Changing a nanobody against CutA, one mutant at a time

The target is the divalent-cation tolerance protein CutA from Candidatus Sericytochromatia bacterium.

Target sequence: MSDFGSELGTDYCVVYLTAASLEQAQLLADTLVQEQLAACVNRVGPVHSTYLWQGELCQDQEYLLIVKTRQMRLSALTARVQALHSYEVPEVIALPIVGGLDRYLKWIGSQTPDL

Starting nanobody, numbered sequentially along the chain: QVQLQESGGGSVQAGGSLRLSCVASGSGFSILINDWYRQAPGKQRELVAGITFTGRTIYGDFVKGRFTISRDNAKNTVYLQMDSLKPEDTAVYYCAALAAFSVDDVETYWGHGTQVTVSS

Predicted starting complex, target first:
């Protein structure tokens, strides 16, 4: 079992999540930043999603949100997204930021203060 | 376990005011964010207002300065002052709390709702 946060990275992460509509994507992005659960949210879209669901090949048009935040915020961010999202099981996955421009990483921290 | 209880709902005429209260009970948690949501029949639940532990507030666009969220941390109580009410504000209003028991144990808890009815 490895501790990627302490050996290979920073205290920061990128979170990917999707929204079903532009309106939902804007609500999520604005809310997460205003409530300081995220420093920045990039909204990308439309994107086309392809997947299997119950044996059927499905195609959807969605909006991708790329969220920058502290790893310690992940539980609160996830719970907040579940409360706000129209999907019962929203896509929320986190990837560690292994490094970057120090001033930018510090800025992420400044925008996500301790709760 | 966190329990939320709303009060203060009721019927008023258009232009009137109501003050909703929501009390959180339980132990071993910190409330990070308190919210008010509303849901009218046949419509999706929508965020009315939110307030963080540090006092930062957000409001749904439809509020247009008519509602004010506030909290009393000593009483674990969040309030929604609703002024200049319109018939379109008729809905069940739900209190919600994003509560942390630890860094890794954070959940949203919901109240049972209180009905607000605004007649023309």
């Amino acid at each position: 079992m490895s501790d990627f946060g302490s050996e290979l990275g920073t205290d920061y992460c990128v979170v990917y999540l999707t929204a079903a509509s532009l309106e939902q994507a804007q609500l999520l992005a604005d809310t997460l930043v205003q409530e300081q659960l995220a420093a920045c949210v990039n909204r990308v879209g439309p994107v086309h999603s392809t997947y299997l669901w119950q044996g059927e090949l499905c195609q959807d048009q969605e909006y991708l949100l790329i969220v920058k935040t502290r790893q310690m915020r992940l539980s609160a961010l996830t719970a907040r997204v579940q409360a706000l999202h129209s999907y019962e099981v929203p896509e929320v996955i986190a990837l560690p930021i292994v490094g970057g421009l120090d001033r930018y990483l510090k800025w992420i921290g400044s925008q996500t203060p301790d709760l | 376990q966190v329990q939320l209880q709303e009060s203060g709902g009721g019927s008023v005429q258009a232009g009137g005011s109501l003050r909703l209260s929501c009390v959180a009970s339980g132990s071993g948690f910190s409330i990070l964010i308190n919210d008010w949501y509303r849901q009218a029949p046949g419509k999706q639940r929508e965020l009315v207002a939110g307030i963080t532990f540090t006092g930062r507030t957000i409001y749904g666009d439809f509020v247009k300065g008519r509602f004010t969220i506030s909290r009393d941390n000593a009483k674990n109580t969040v309030y929604l002052q609703m002024d200049s009410l319109k018939p379109e504000d008729t809905a069940v209003y739900y209190c919600a709390a994003l509560a942390a028991f630890s860094v890794d144990d954070v959940e949203t808890y919901w109240g049972h709702g209180t009905q607000v009815t605004v007649s023309s």

All structures and binding outcomes here are computed predictions, not measurements.

1. L98Y comes out far behind the parent, here the starting nanobody, in the prediction. Leu98 in CDR3 rests against the target's Ala79, while the tyrosine mutant cannot be placed with confidence. A rigid aromatic ring is probably too bulky so close to the target's helix.

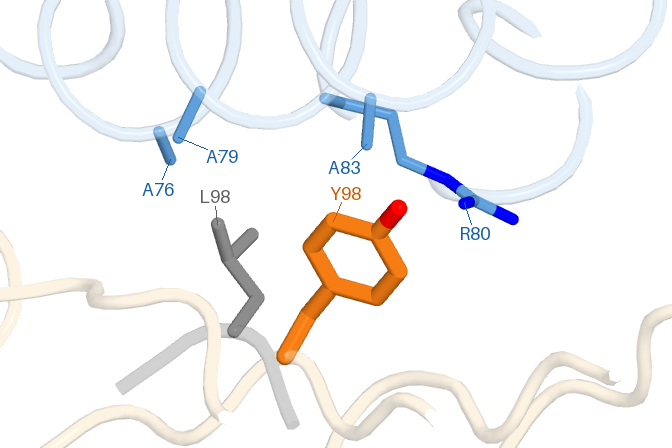
L98Y beside the target's Ala79 and Arg80, with the old side chain gray, the new one orange and target residues blue. Here and below, any dashes link polar atoms that lie close in one sampled model; the text counts only contacts that most of the models share.

2. With T108S, the prediction puts the mutant behind. Thr108 in CDR3 touches the target's Ala83, and with serine there is no reliable pose. Serine keeps the hydroxyl but lacks the methyl, so that small nonpolar contact may matter.

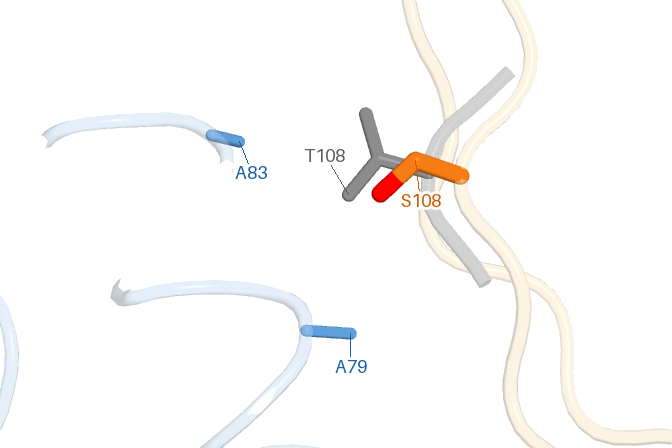
T108S with the target's Ala79 and Ala83.

3. I58N comes out behind the parent. Ile58 in CDR2 lies across the target's Thr31, Gln34 and Glu35; the mutant's placement is uncertain. Although those residues are polar, their carbon atoms offer a packing surface that isoleucine likely covers better than an amide does.

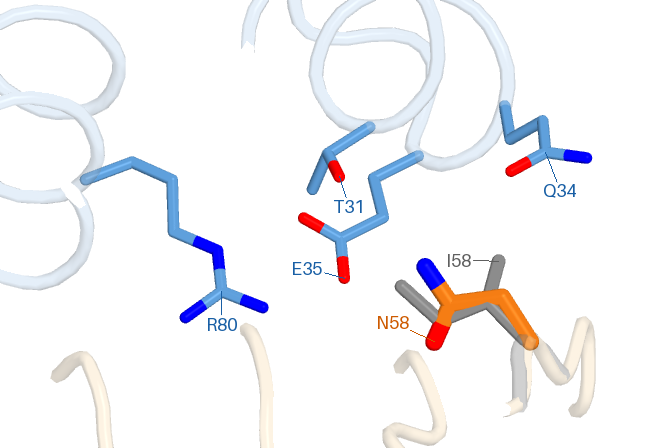
I58N overlaid on the parent's pose, near the target's Thr31, Gln34 and Glu35.

4. V106L lands far behind in the prediction. Val106 in CDR3 sits against the target's Ser75 and Ala76, and leucine leaves no dependable model of the complex. Such small target residues let the loop approach closely, perhaps leaving no room for a longer side chain.

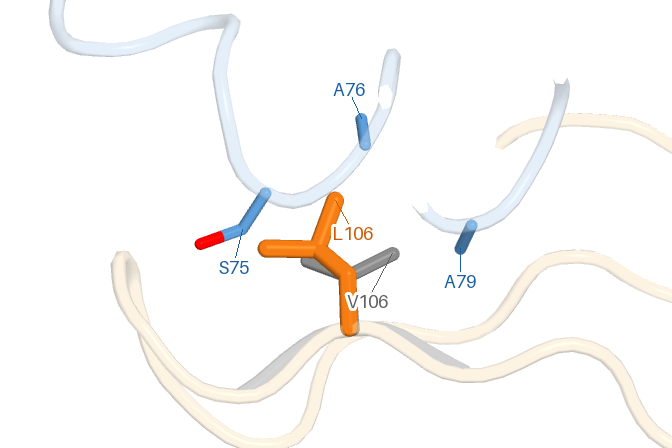
V106L overlaid on the parent's pose, by the target's Ser75 and Ala76.

5. D104L and T108S together come out far behind. In the parent's CDR3, Asp104 grazes the target's Ser75 and Thr108 meets its Ala83; the double mutant finds no convincing position. T108S alone cost less, which suggests that trading the charged aspartate for leucine adds to the damage.

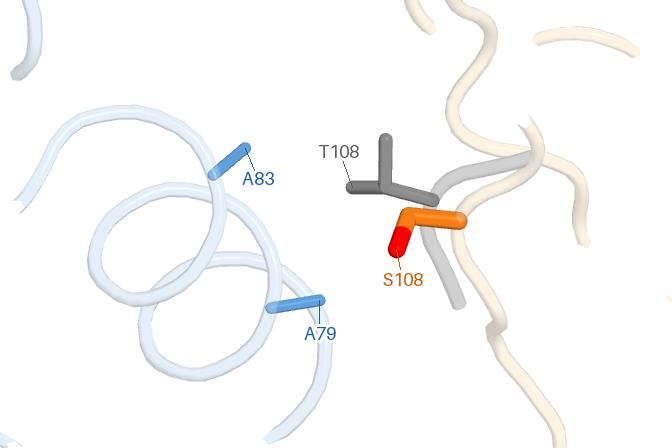
T108S overlaid on the parent's pose, with the target's Ala79 and Ala83.

6. For T52M, the predicted result is far behind the parent. Thr52 in CDR2 fits against the target's Glu35, but the methionine mutant docks without confidence. A long, flexible side chain may overfill a space that suits compact threonine.

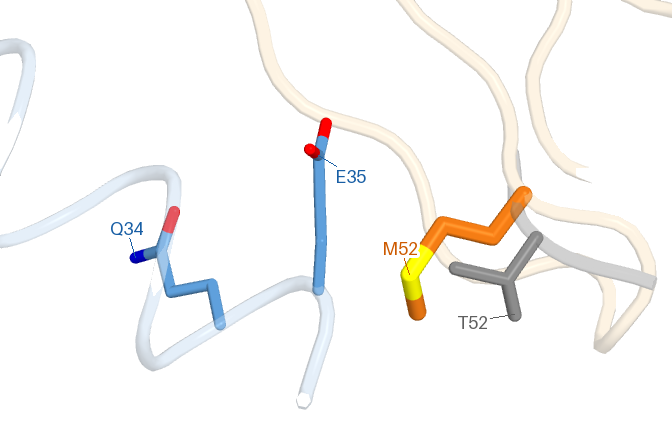
T52M next to the target's Gln34 and Glu35.

7. T54D comes out ahead in the prediction and becomes the parent. This CDR2 position only brushes the target's Gln36, both before and after the swap. The new contact belongs to the neighboring nanobody residue Phe53, which now reaches the target's Leu115. Aspartate may favor a loop shape that brings these hydrophobic side chains together.

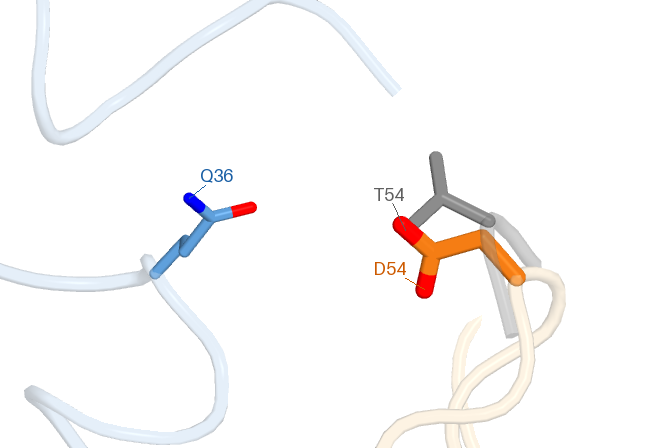
T54D near the target's Gln36.

8. T52L falls far behind the new parent. Threonine's contact with the target's Glu35 again gives way to an uncertain pose. Methionine and leucine are both larger and both lack a hydroxyl, so either crowding or lost polarity beside the glutamate could be responsible.

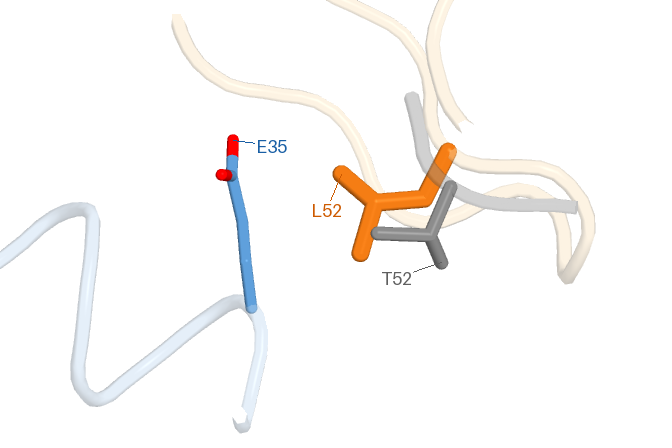
T52L beside the target's Glu35.

9. Pairing D35W with D104H puts the mutant far behind in the prediction. The nanobody's Asp35 in CDR1 forms a salt bridge with the target's Arg80, despite lying near the target's like-charged Glu35. Asp104 in this parent makes a backbone hydrogen bond to the target's Ser75. No trustworthy pose emerges. Tryptophan cannot make the salt bridge, but the two swaps' effects cannot be separated.

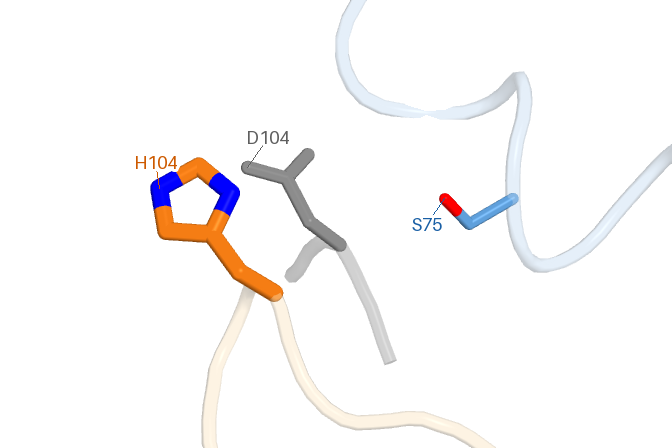
D104H overlaid on the parent's pose, by the target's Ser75.

10. D54Q plus I58H comes out far behind. The parent's Asp54 skims the target's Gln36 and its Ile58 covers the target's Thr31 and Gln34, whereas the mutant has no well-defined position. It gives up both the helpful aspartate and an aliphatic contact, and either could account for the drop.

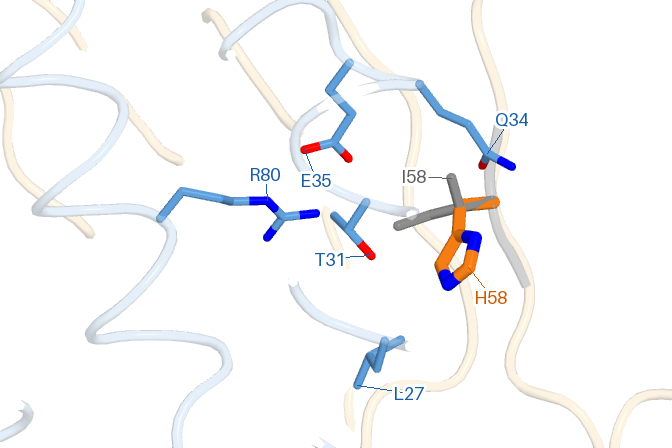
I58H overlaid on the parent's pose, near the target's Thr31, Gln34 and Glu35.

11. The prediction places D35E far behind the parent. The swap keeps the negative charge that pairs with the target's Arg80, yet the complex is no longer confidently modelled. One extra methylene could misalign the salt bridge or push the carboxylate toward the target's Glu35. Charge alone seems insufficient.

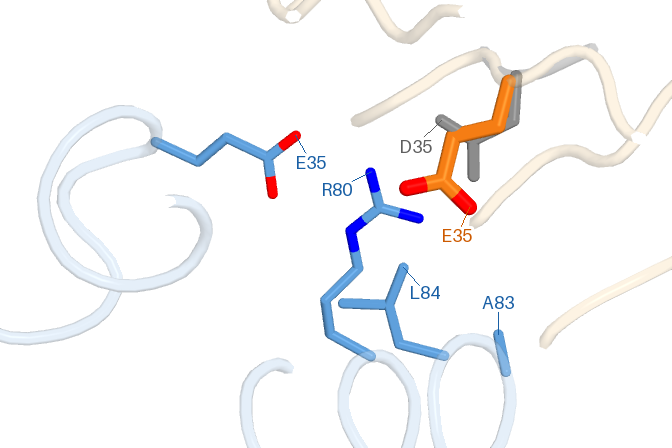
D35E overlaid on the parent's pose, with the target's Glu35 and Arg80.

12. I33V combined with R56Y ends up far behind in the prediction. Ile33 in CDR1 contacts the target's Glu35 and Arg80, while Arg56 in CDR2 lies along the target's Gln36 and hydrogen-bonds to it. The mutant's docking is unresolved. One swap trims a packing group and the other replaces a flexible, charged donor with a ring; this mutant alone cannot say which matters.

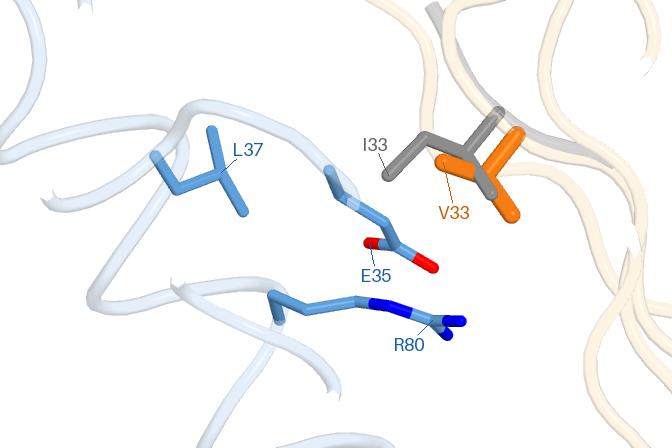
I33V among the target's Glu35, Leu37 and Arg80.

13. V103L comes out about level with the parent and is not kept. Valine and leucine at this CDR3 position both touch the target's Met72. Methionine is flexible and can plausibly accommodate either, with nothing evident gained from the extra carbon.

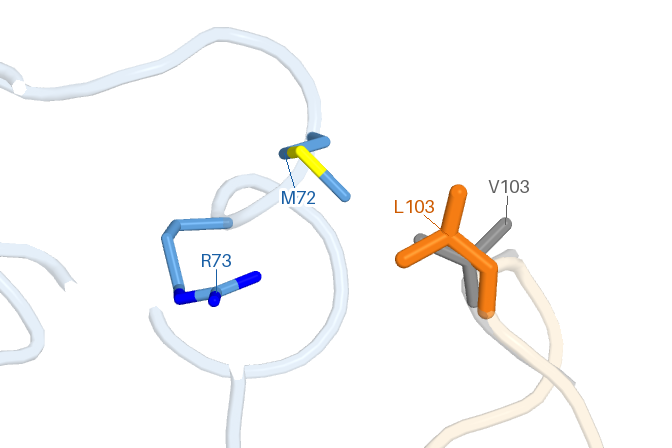
V103L with the target's Met72 and Arg73.

14. V106I comes out behind in the prediction. Isoleucine keeps valine's contacts with the target's Ser75 and Ala76, but the nanobody's Val103 loses the target's Met72, and Ile58 loses Gln34. The added bulk may nudge the nanobody out of position. It costs less than leucine did, possibly because it preserves valine's branching near the backbone.

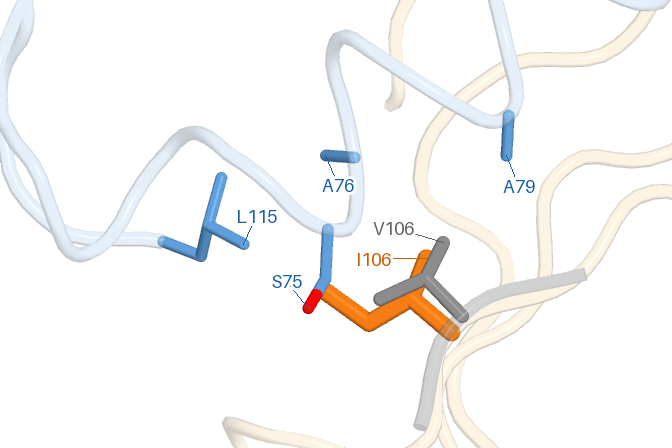
V106I by the target's Ser75, Ala76 and Ala79.

15. With I58Y, the mutant is predicted to fall far behind. Ile58 rests on the target's Thr31 and Gln34, and tyrosine yields no credible pose. A broad, flat ring may fit poorly against this stretch of helix.

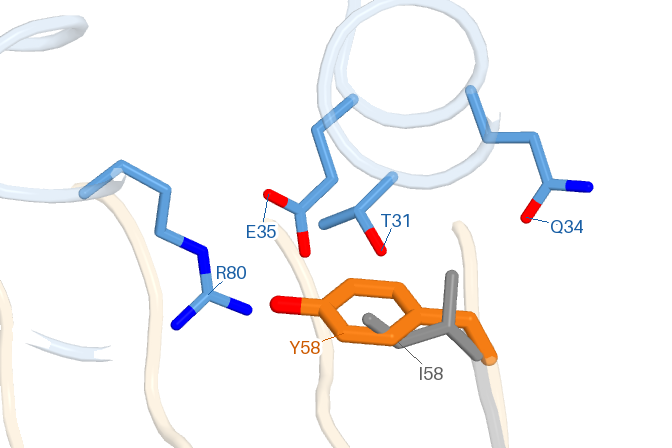
I58Y overlaid on the parent's pose, near the target's Thr31, Gln34 and Glu35.

16. L32I together with S102D comes out ahead in the prediction, and both swaps carry forward. Leu32 in CDR1 only grazes the target's Ala76 in the parent, whereas Ile32 nestles against the target's Leu115. Position 102 in CDR3 makes no consistent target contact as serine or aspartate. The hydrophobic contact is an appealing explanation, but neither swap is tested alone.

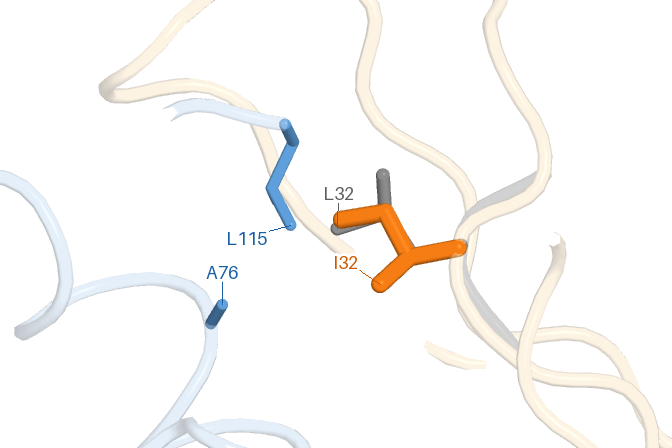
L32I with the target's Ala76 and Leu115.

17. I58F comes out far behind the updated parent, where Ile58 meets the target's Asp30 and Thr31. Phenylalanine also leaves the placement in doubt, so tyrosine's hydroxyl was probably not the main problem. Together with the asparagine result, this points to a need for both aliphatic character and isoleucine's shape.

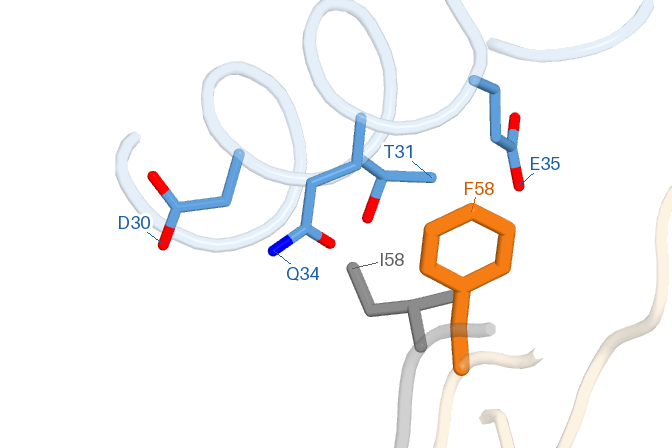
I58F near the target's Asp30, Thr31 and Gln34.

18. I33V by itself comes out ahead in the prediction and is kept. Valine retains isoleucine's contact with the target's Glu35 but gives up Arg80, which the nanobody's Leu98 now touches. The nanobody's Phe53 also loses the target's Leu115. The smaller side chain may let the interface settle better around Arg80. This makes R56Y the likelier cause of mutant 12's drop, although the parent has changed since then.

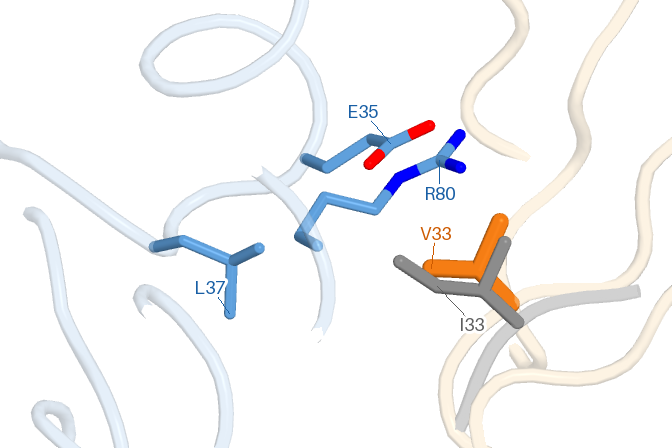
I33V beside the target's Glu35, Leu37 and Arg80.

19. D35Q comes out far behind in the prediction, with no reliable pose. A neutral amide would relieve the repulsion from the target's Glu35, but it also forfeits the salt bridge to Arg80. Since glutamate fared badly too, the site appears to need aspartate's short reach, probably along with its charge.

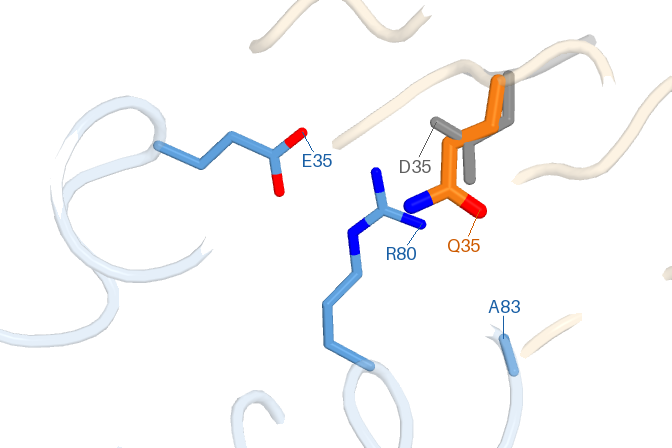
D35Q overlaid on the parent's pose, with the target's Glu35 and Arg80.

The best design overall is mutant 18, carrying L32I, I33V, T54D and S102D. It comes out far ahead of the starting nanobody in the prediction, and its modelled interface is moderately confident.

Final sequence: QVQLQESGGGSVQAGGSLRLSCVASGSGFSIIVNDWYRQAPGKQRELVAGITFDGRTIYGDFVKGRFTISRDNAKNTVYLQMDSLKPEDTAVYYCAALAAFDVDDVETYWGHGTQVTVSS

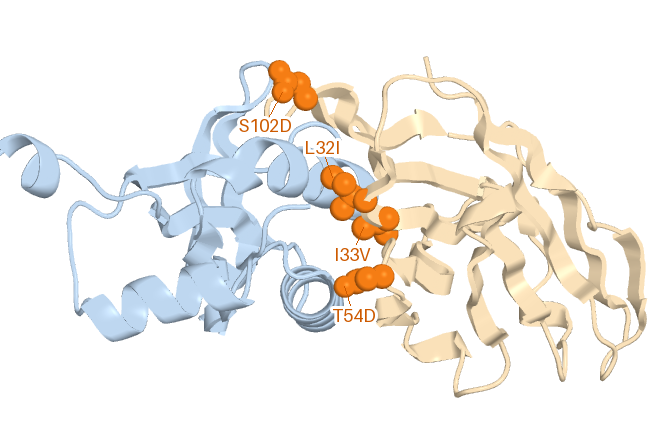
The final complex, with the target pale blue, the nanobody pale orange and the side chains that differ from the start as orange spheres.

For this target, the predictions favor compact side chains fitted closely to two helical stretches. At the target's Arg80, keep the nanobody's Asp35 for the salt bridge and Leu98 for packing there and on Ala79. Framework Tyr37 also hydrogen-bonds to Arg80, though it was never varied. The target's Ser75, Ala76 and Ala83 suit small, branched partners, namely Val106 and Thr108, while its Met72 accepts valine or leucine at nanobody position 103.

Along the target's Asp30 to Gln36, the favored nanobody residues are aliphatic Ile58, small Val33 and Thr52 against Glu35, and probably Arg56 as a hydrogen-bond donor to Gln36. Aspartate is favored over threonine at nanobody position 54, and hydrophobic Ile32 against the target's Leu115 may help.

The predictions argue against aromatic rings at nanobody positions 58 and 98, larger side chains at 52 and 106, asparagine at 58, serine at 108, and even conservative replacements for Asp35.